The target is a cysteine-rich CPCC protein from Paenibacillaceae, possibly a single domain of it. The site lies mostly on loops and helices, where acidic side chains surround a few hydrophobic ones. The binder is a 65-residue minibinder with two helices. All structures and outcomes here are computational predictions, and none has been measured.

Target sequence: MKCGCQNPTTDLKLEADFLTDPIWCTICGYNLDPEDLSISPELLEIIEDWVSRYGEWIDIDTDTLVDRGIELEDEHNKEGIKIYEKLKIELGFKYELIYSPSVSARSYTNK

Starting binder sequence: NYAGMTEEERRQVRHERLRVESKEFLPQLARVIQRFIDQGDPEKTAKFTALYNKTAGMLERLNAQ

Structure prediction before any mutation:
């Protein structure tokens, strides 16, 4: 596994974002390739579908929140918790894993 | 479907999809950045520039593999 700080890293974060893999080294912030982590193919499919729906609550072109955007983010975060728990089962023997939910939709409502 | 693929096949499919999507997303972000530059909005300009740089950085990682 490639990371800019220590090889191999043992400290991981699950955090979705636009057009990225959702697993990061918490020490150096490198975006890690999930294929390097021995995740089951079935869980990888779930993760990829989940990440592909990140940011459906934001219209990038207008920088606006879509209708029901807070609800869309909340549902995405609920799915993320379930994925995080499954990842802990598969990877927890070797890795310390934390979950970072999205707060990006809420940034539109506080301004 | 990933269950019928080898690790190498899965890696290539995932990476190619991310490359294609990134090459579409970067011009979109560039247009948004330019619009906020033209409007004189440095906060929004910086926000989308950071997102552009994140996407470009991932594309560099994928191309190095």

In the starting model, arginines of the binder's first helix face target D21, D33, E35, D36 and E48, while binder F25 rests against target F18, L19 and I60. The second helix reaches target D17 and D63. Each variant is built on, and compared with, the current lead, which is initially the starting binder. Replacements always refer to the binder.

## Variant 1: Y2→A + L51→A

Binder Y2, in the N-terminal loop, lies against target P41, L44, E45 and E48, hydrogen-bonding to the last. L51, in the second helix, touches target F18.

The modelled interface holds level, and the lead is unchanged. Neither alanine keeps a stable contact, but binder T55 gains hydrogen bonds to the backbone of target F18 and L19, which may offset the loss.

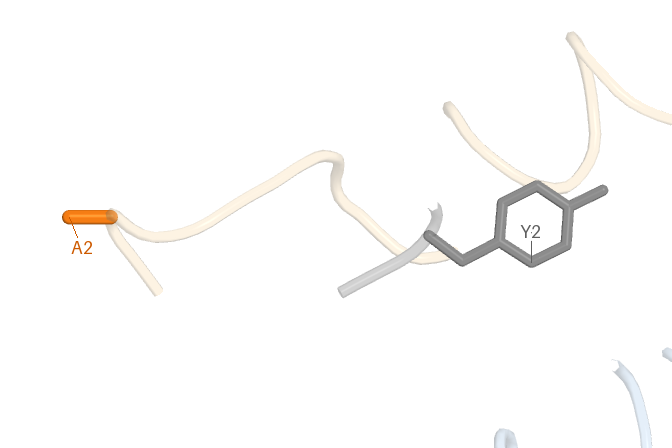
Y2→A, with the old binder overlaid on the new pose and no target residue near enough to draw; close-ups show old side chains in gray, new ones in orange and target residues in blue. Only one of the repeated predictions is pictured each time, with dashes for its possible hydrogen bonds; a bond that most other predictions lack is treated as absent in the text.

## Variant 2: E21→L + Q28→K

Both positions are in the first helix, where E21 touches target L19 and Q28 hydrogen-bonds to target D61.

There is no appreciable change, and the pair is set aside. Leucine maintains the contact with target L19, while lysine finds no lasting partner. Placing a positive charge near an aspartate does not guarantee a salt bridge.

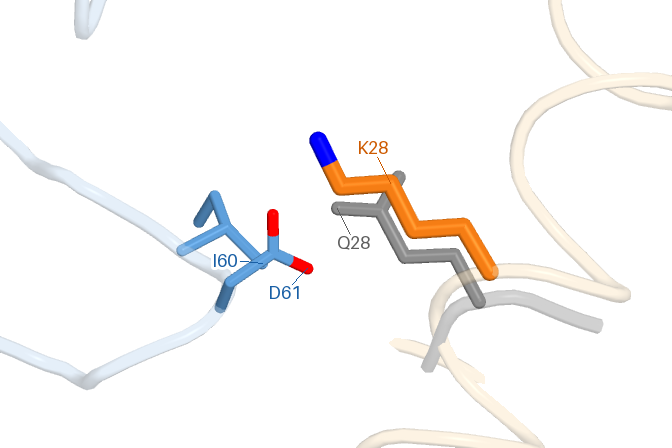
Q28→K with target I60 and D61.

## Variant 3: K44→R + Q65→Y

K44, in the second helix, rests against target D63 and forms a salt bridge with it. The C-terminal Q65 grazes target K2 and D33.

The modelled interface improves, and this variant becomes the current lead. Binder R44 retains the lysine's interactions, and Y65 only brushes target D33. Arginine's broad guanidinium group may engage the carboxylate better, but the contacts do not explain the gain or assign it to either replacement.

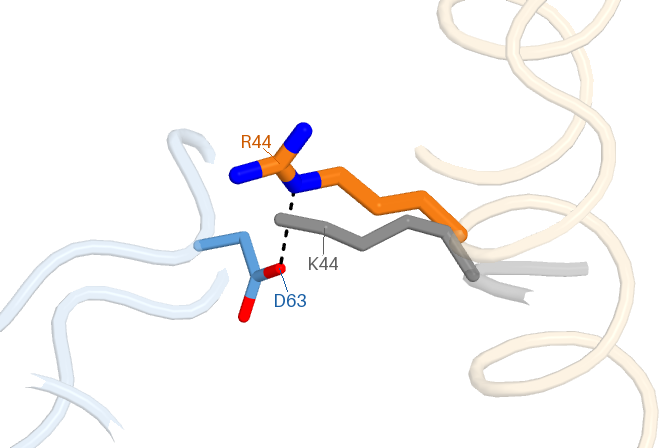
K44→R with target D63.

## Variant 4: Y2→R + E21→M

Binder Y2 covers target P41, L44, E45 and E48, with hydrogen bonds to both glutamates, and binder E21 touches target L19.

Here the modelled interface deteriorates, so the lead stays. Methionine still reaches target L19, but arginine holds none of the tyrosine's contacts. Since alanine was tolerated at position 2 in variant 1, losing the ring seems an incomplete explanation; arginine itself or the accompanying methionine may carry a cost.

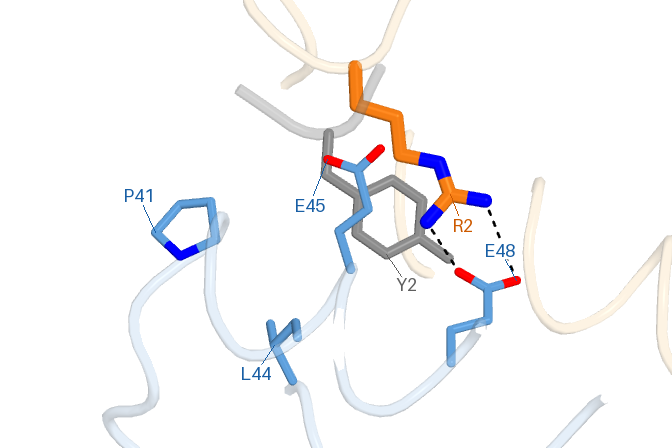
Y2→R with target P41, L44, E45 and E48.

## Variant 5: R44→L + F48→D

These second-helix residues converge on target D63: R44 forms a salt bridge with it, and F48 lies against both it and target I60.

The modelled interface deteriorates sharply, and both replacements are dropped. Neither new residue stays in contact. Leucine cannot pair with a carboxylate, and aspartate trades a hydrophobic ring for a charge likely to repel target D63. Either could account for the loss.

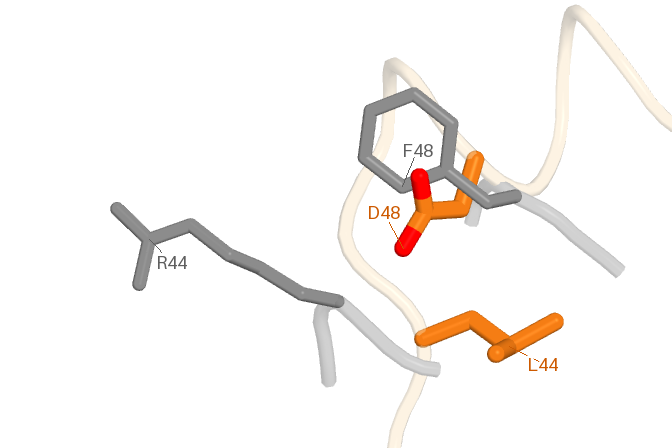
F48→D + R44→L, with the old binder overlaid on the new pose and no target residue near enough to draw.

## Variant 6: A3→V + F48→Y

Binder A3, in the N-terminal loop, skims target P41 and E42. Binder F48 sits against target I60 and D63.

The result is comparable to the current lead, which is retained. Valine settles against target E42, and tyrosine preserves the ring contacts while adding a hydrogen bond to target D63. Binder Q28 loses touch with target I60, possibly cancelling these additions.

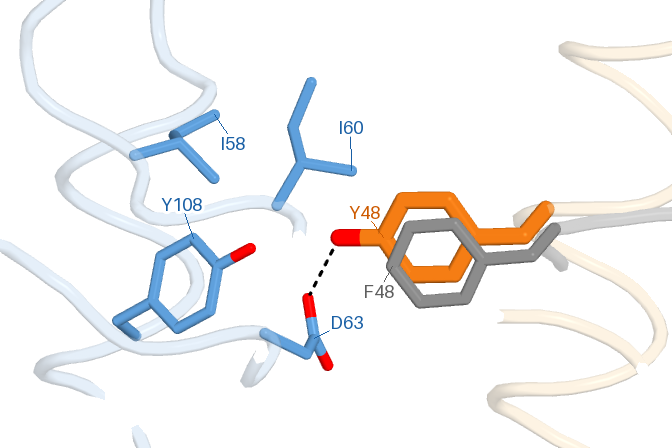
F48→Y with target I58, I60, D63 and Y108.

## Variant 7: K54→R + R61→M

In the second helix, K54 forms a salt bridge with target D17, and R61 touches target M1.

The modelled interface is essentially unchanged, and neither replacement is kept. Binder R54 preserves the bridge and adds a hydrogen bond to the backbone of target F18, while binder M61 still meets target M1. Lysine appears to supply what target D17 needs already.

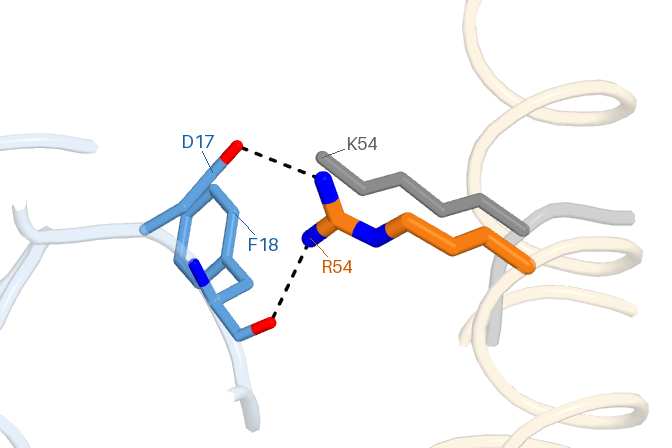
K54→R with target D17 and F18.

## Variant 8: Q28→Y + F48→Y

Binder Q28 touches target I60 and hydrogen-bonds to target D61. From the other helix, F48 contacts target I60 and D63.

With this pair the modelled interface improves, giving a new current lead. Binder Y28 lies along target I60 and D61 and keeps the hydrogen bond, while Y48 adds one to target D63. Binder R35 also gains a salt bridge with target D61. Tyrosine plausibly suits this loop by offering a ring to the isoleucine and a hydroxyl to an aspartate. F48→Y brought no gain in variant 6, which points to Y28 or the combination, although Y28 is not tested alone.

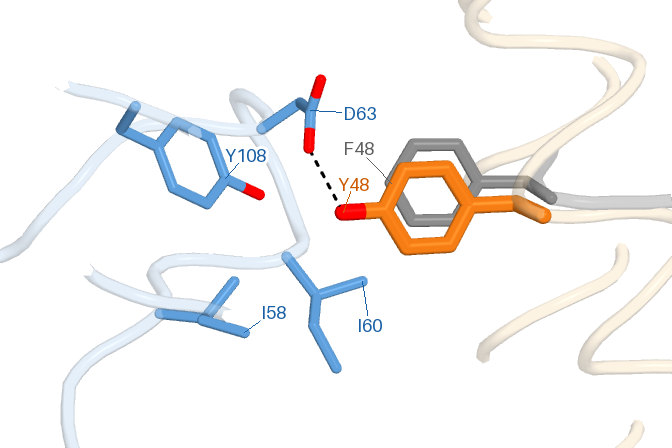
F48→Y with target I58, I60, D63 and Y108.

## Variant 9: N1→S + N53→D

Binder N1 lightly touches target E45, and N53, in the second helix, has no regular partner on the target.

No net change follows, and the lead stands. Serine hydrogen-bonds to target E45, and aspartate remains out of contact. A bond at a chain end, which is often mobile, may be worth little.

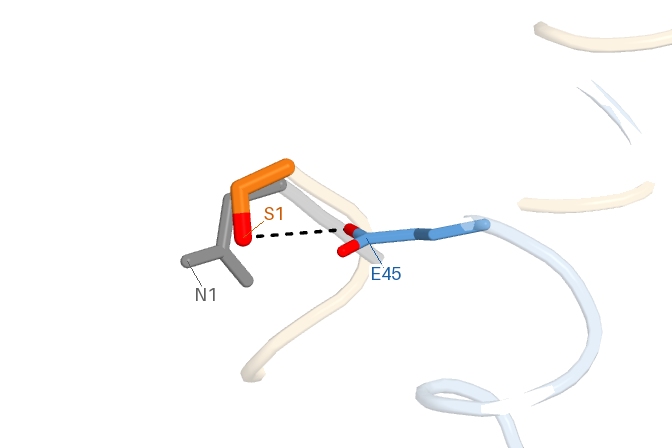
N1→S with target E45.

## Variant 10: Y2→R + E21→K

Binder Y2 spans the target helix from P41 to E48, and binder E21 leans on target L19.

The modelled interface deteriorates, and the variant is discarded. Lysine keeps the contact with target L19, whereas arginine merely grazes target P41. Both variants containing Y2→R fare worse, which casts suspicion on it without isolating it. Added positive charge evidently does not help everywhere on this acidic surface.

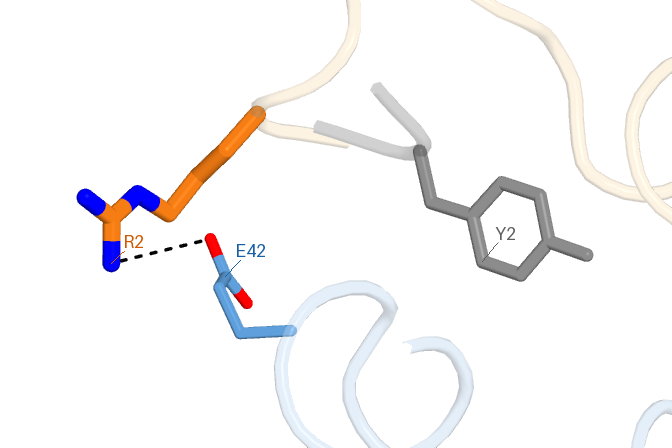
Y2→R with target E42, the old binder overlaid on the new pose.

## Variant 11: E21→L + K54→R

Binder E21 contacts target L19, and binder K54 pairs with target D17.

The modelled interface neither improves nor deteriorates, leaving the lead in place. Leucine takes over the contact with target L19. Arginine keeps the salt bridge, touches target T20 and bonds to the backbone of target F18. As in variant 7, its extra reach brings no evident benefit.

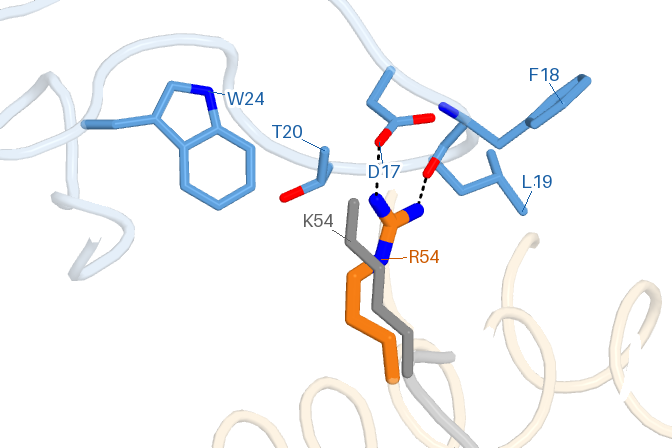
K54→R with target D17, F18, L19, T20 and W24.

## Variant 12: K47→L + K54→I

Both second-helix lysines form salt bridges, K47 with target D63 and K54 with target D17. K47 also hydrogen-bonds to target Y108.

This time the modelled interface deteriorates, and the lysines are kept. Leucine loses contact, while isoleucine lies against target T20 and W24. That hydrophobic contact probably cannot repay the lost charge pairing, though the cost of each replacement is unresolved.

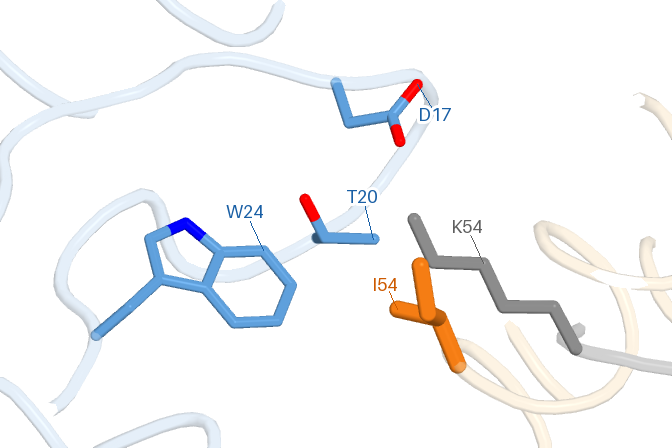
K54→I with target D17, T20 and W24.

## Variant 13: E7→P + E60→A

E7, early in the first helix, touches target E35 and sits near the like charges of that residue and target D36. Binder E60 makes no persistent target contact.

The variant is on a par with the current lead and is not adopted. Proline only brushes target E35, and alanine has no partner. Any relief from repulsion may be balanced by the loss of the salt bridge between binder R14 and target E35.

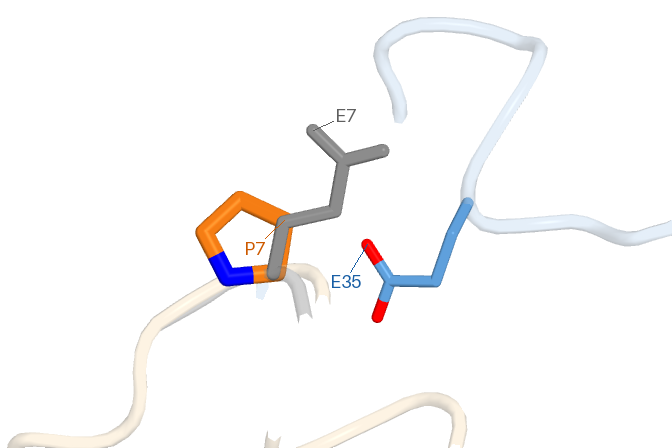
E7→P with target E35.

## Variant 14: E21→L + R35→K

In the first helix, E21 touches target L19, and R35 forms a salt bridge with target D61.

The modelled interface stays much the same, as does the lead. Leucine again meets target L19, and lysine hydrogen-bonds to the backbone of target D61 in place of the bridge. That particular charge pair therefore seems dispensable.

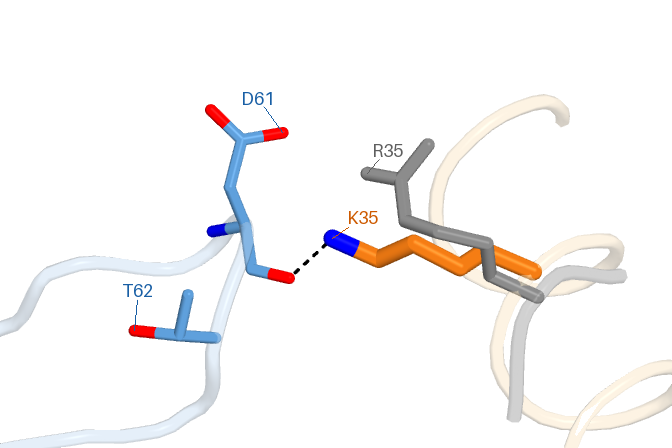
R35→K with target D61 and T62.

## Variant 15: L29→K + R44→L

L29, in the first helix, makes glancing contact with target I60, and binder R44 pairs with target D63.

A large deterioration of the modelled interface follows, and the variant is rejected. The binder shifts: K29 forms a salt bridge with target D17, binder L44 is out of contact, and binder Y28 loses its hydrogen bond to target D61. R44→L is shared with variant 5, suggesting that the bridge to target D63 helps fix the pose, although the new lysine could also displace the binder.

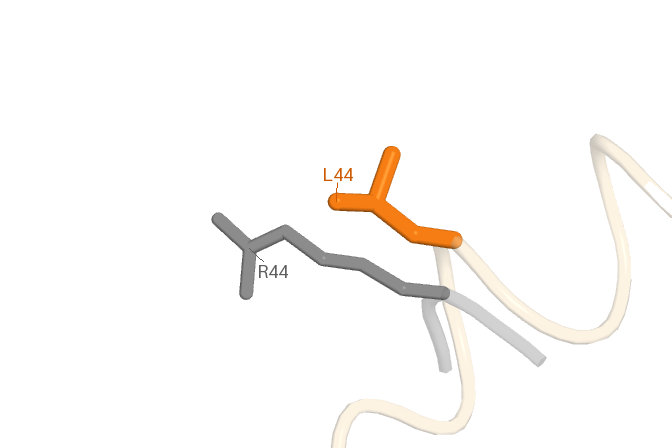
R44→L, with the old binder overlaid on the new pose and no target residue near enough to draw.

## Variant 16: Y48→D + R61→T

Binder Y48 contacts target I60 and hydrogen-bonds to target D63. Binder R61 now rests on target Y30, bonding to it and to the backbone of target N31.

The modelled interface deteriorates markedly, so the lead is retained. The pose moves, and neither new side chain holds onto the target. As in variant 5, aspartate at position 48 probably leaves target I60 less covered and repels target D63, but the loss of binder R61 may contribute.

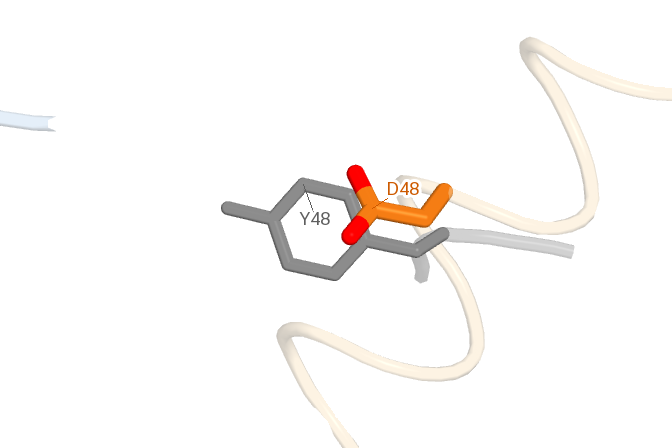
Y48→D, with the old binder overlaid on the new pose and no target residue near enough to draw.

## Variant 17: E7→Q + F36→Y

In the first helix, E7 lies near the like charges of target E35 and D36, and F36 rests against target T62 and D63.

The outcome is level with the current lead, and neither replacement is carried forward. Glutamine hydrogen-bonds to the backbone of target E35, and tyrosine to that of target I60, D61 and D63. These bonds may simply substitute for lost interactions, including the phenylalanine's packing.

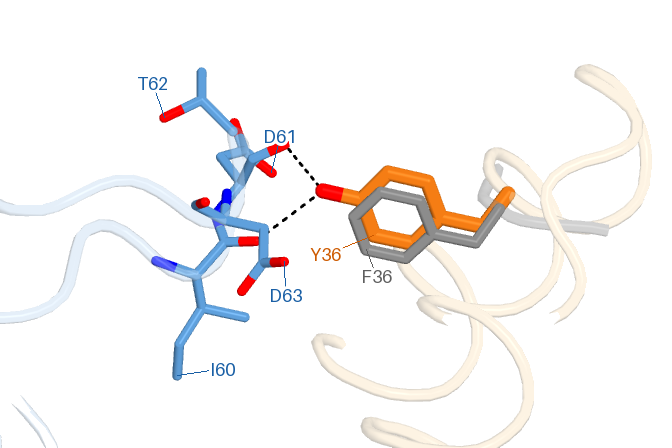
F36→Y with target I60, D61, T62 and D63.

## Variant 18: E21→I + R61→Y

Binder E21 touches target L19, while binder R61 hydrogen-bonds to target Y30 and the backbone of target N31.

The modelled interface deteriorates, and the lead is unchanged. Isoleucine still contacts target L19, but tyrosine turns to target M1, lying against it and bonding to its backbone. Losing the arginine's bonds may matter, though methionine was tolerated there in variant 7, when the lead lacked them. The β-branched isoleucine could also suit the helix poorly.

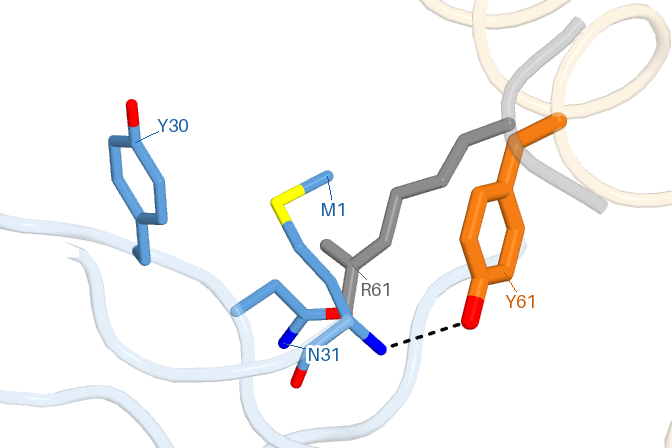
R61→Y with target M1, Y30 and N31.

## What the predictions favor

The best design is variant 8, carrying Q28→Y + K44→R + F48→Y + Q65→Y. Its modelled interface is greatly improved over the start and is predicted with confidence.

Final binder sequence: NYAGMTEEERRQVRHERLRVESKEFLPYLARVIQRFIDQGDPERTAKYTALYNKTAGMLERLNAY

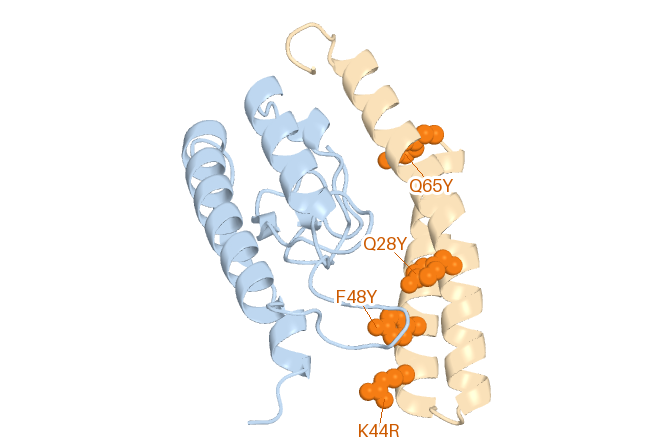
The final complex, with the target in pale blue, the binder in pale orange and side chains that differ from the start as orange spheres.

The predictions favor a binder that surrounds the target loop from I60 to D63 with aromatic and basic side chains. Tyrosines at binder positions 28 and 48 cover the isoleucine and bond to the aspartates, while R44 and K47 pair with target D63. Binder position 54 suits lysine or arginine opposite target D17. Binder F25 on the hydrophobic patch, and R10, R11, R14 and R17 facing the acidic surface, also carry the modelled interface, although they are never varied.

The predictions disfavor aspartate at binder position 48, leucine at 44, aliphatic residues at 47 and 54 together, and arginine at 2, with the caveat that each is seen only in paired replacements. Binder R61 is prudent to keep where it reaches target Y30 and N31. Leucine at binder position 21, removal of the charge at 7 and extra hydrogen bonds at the periphery bring no predicted gain.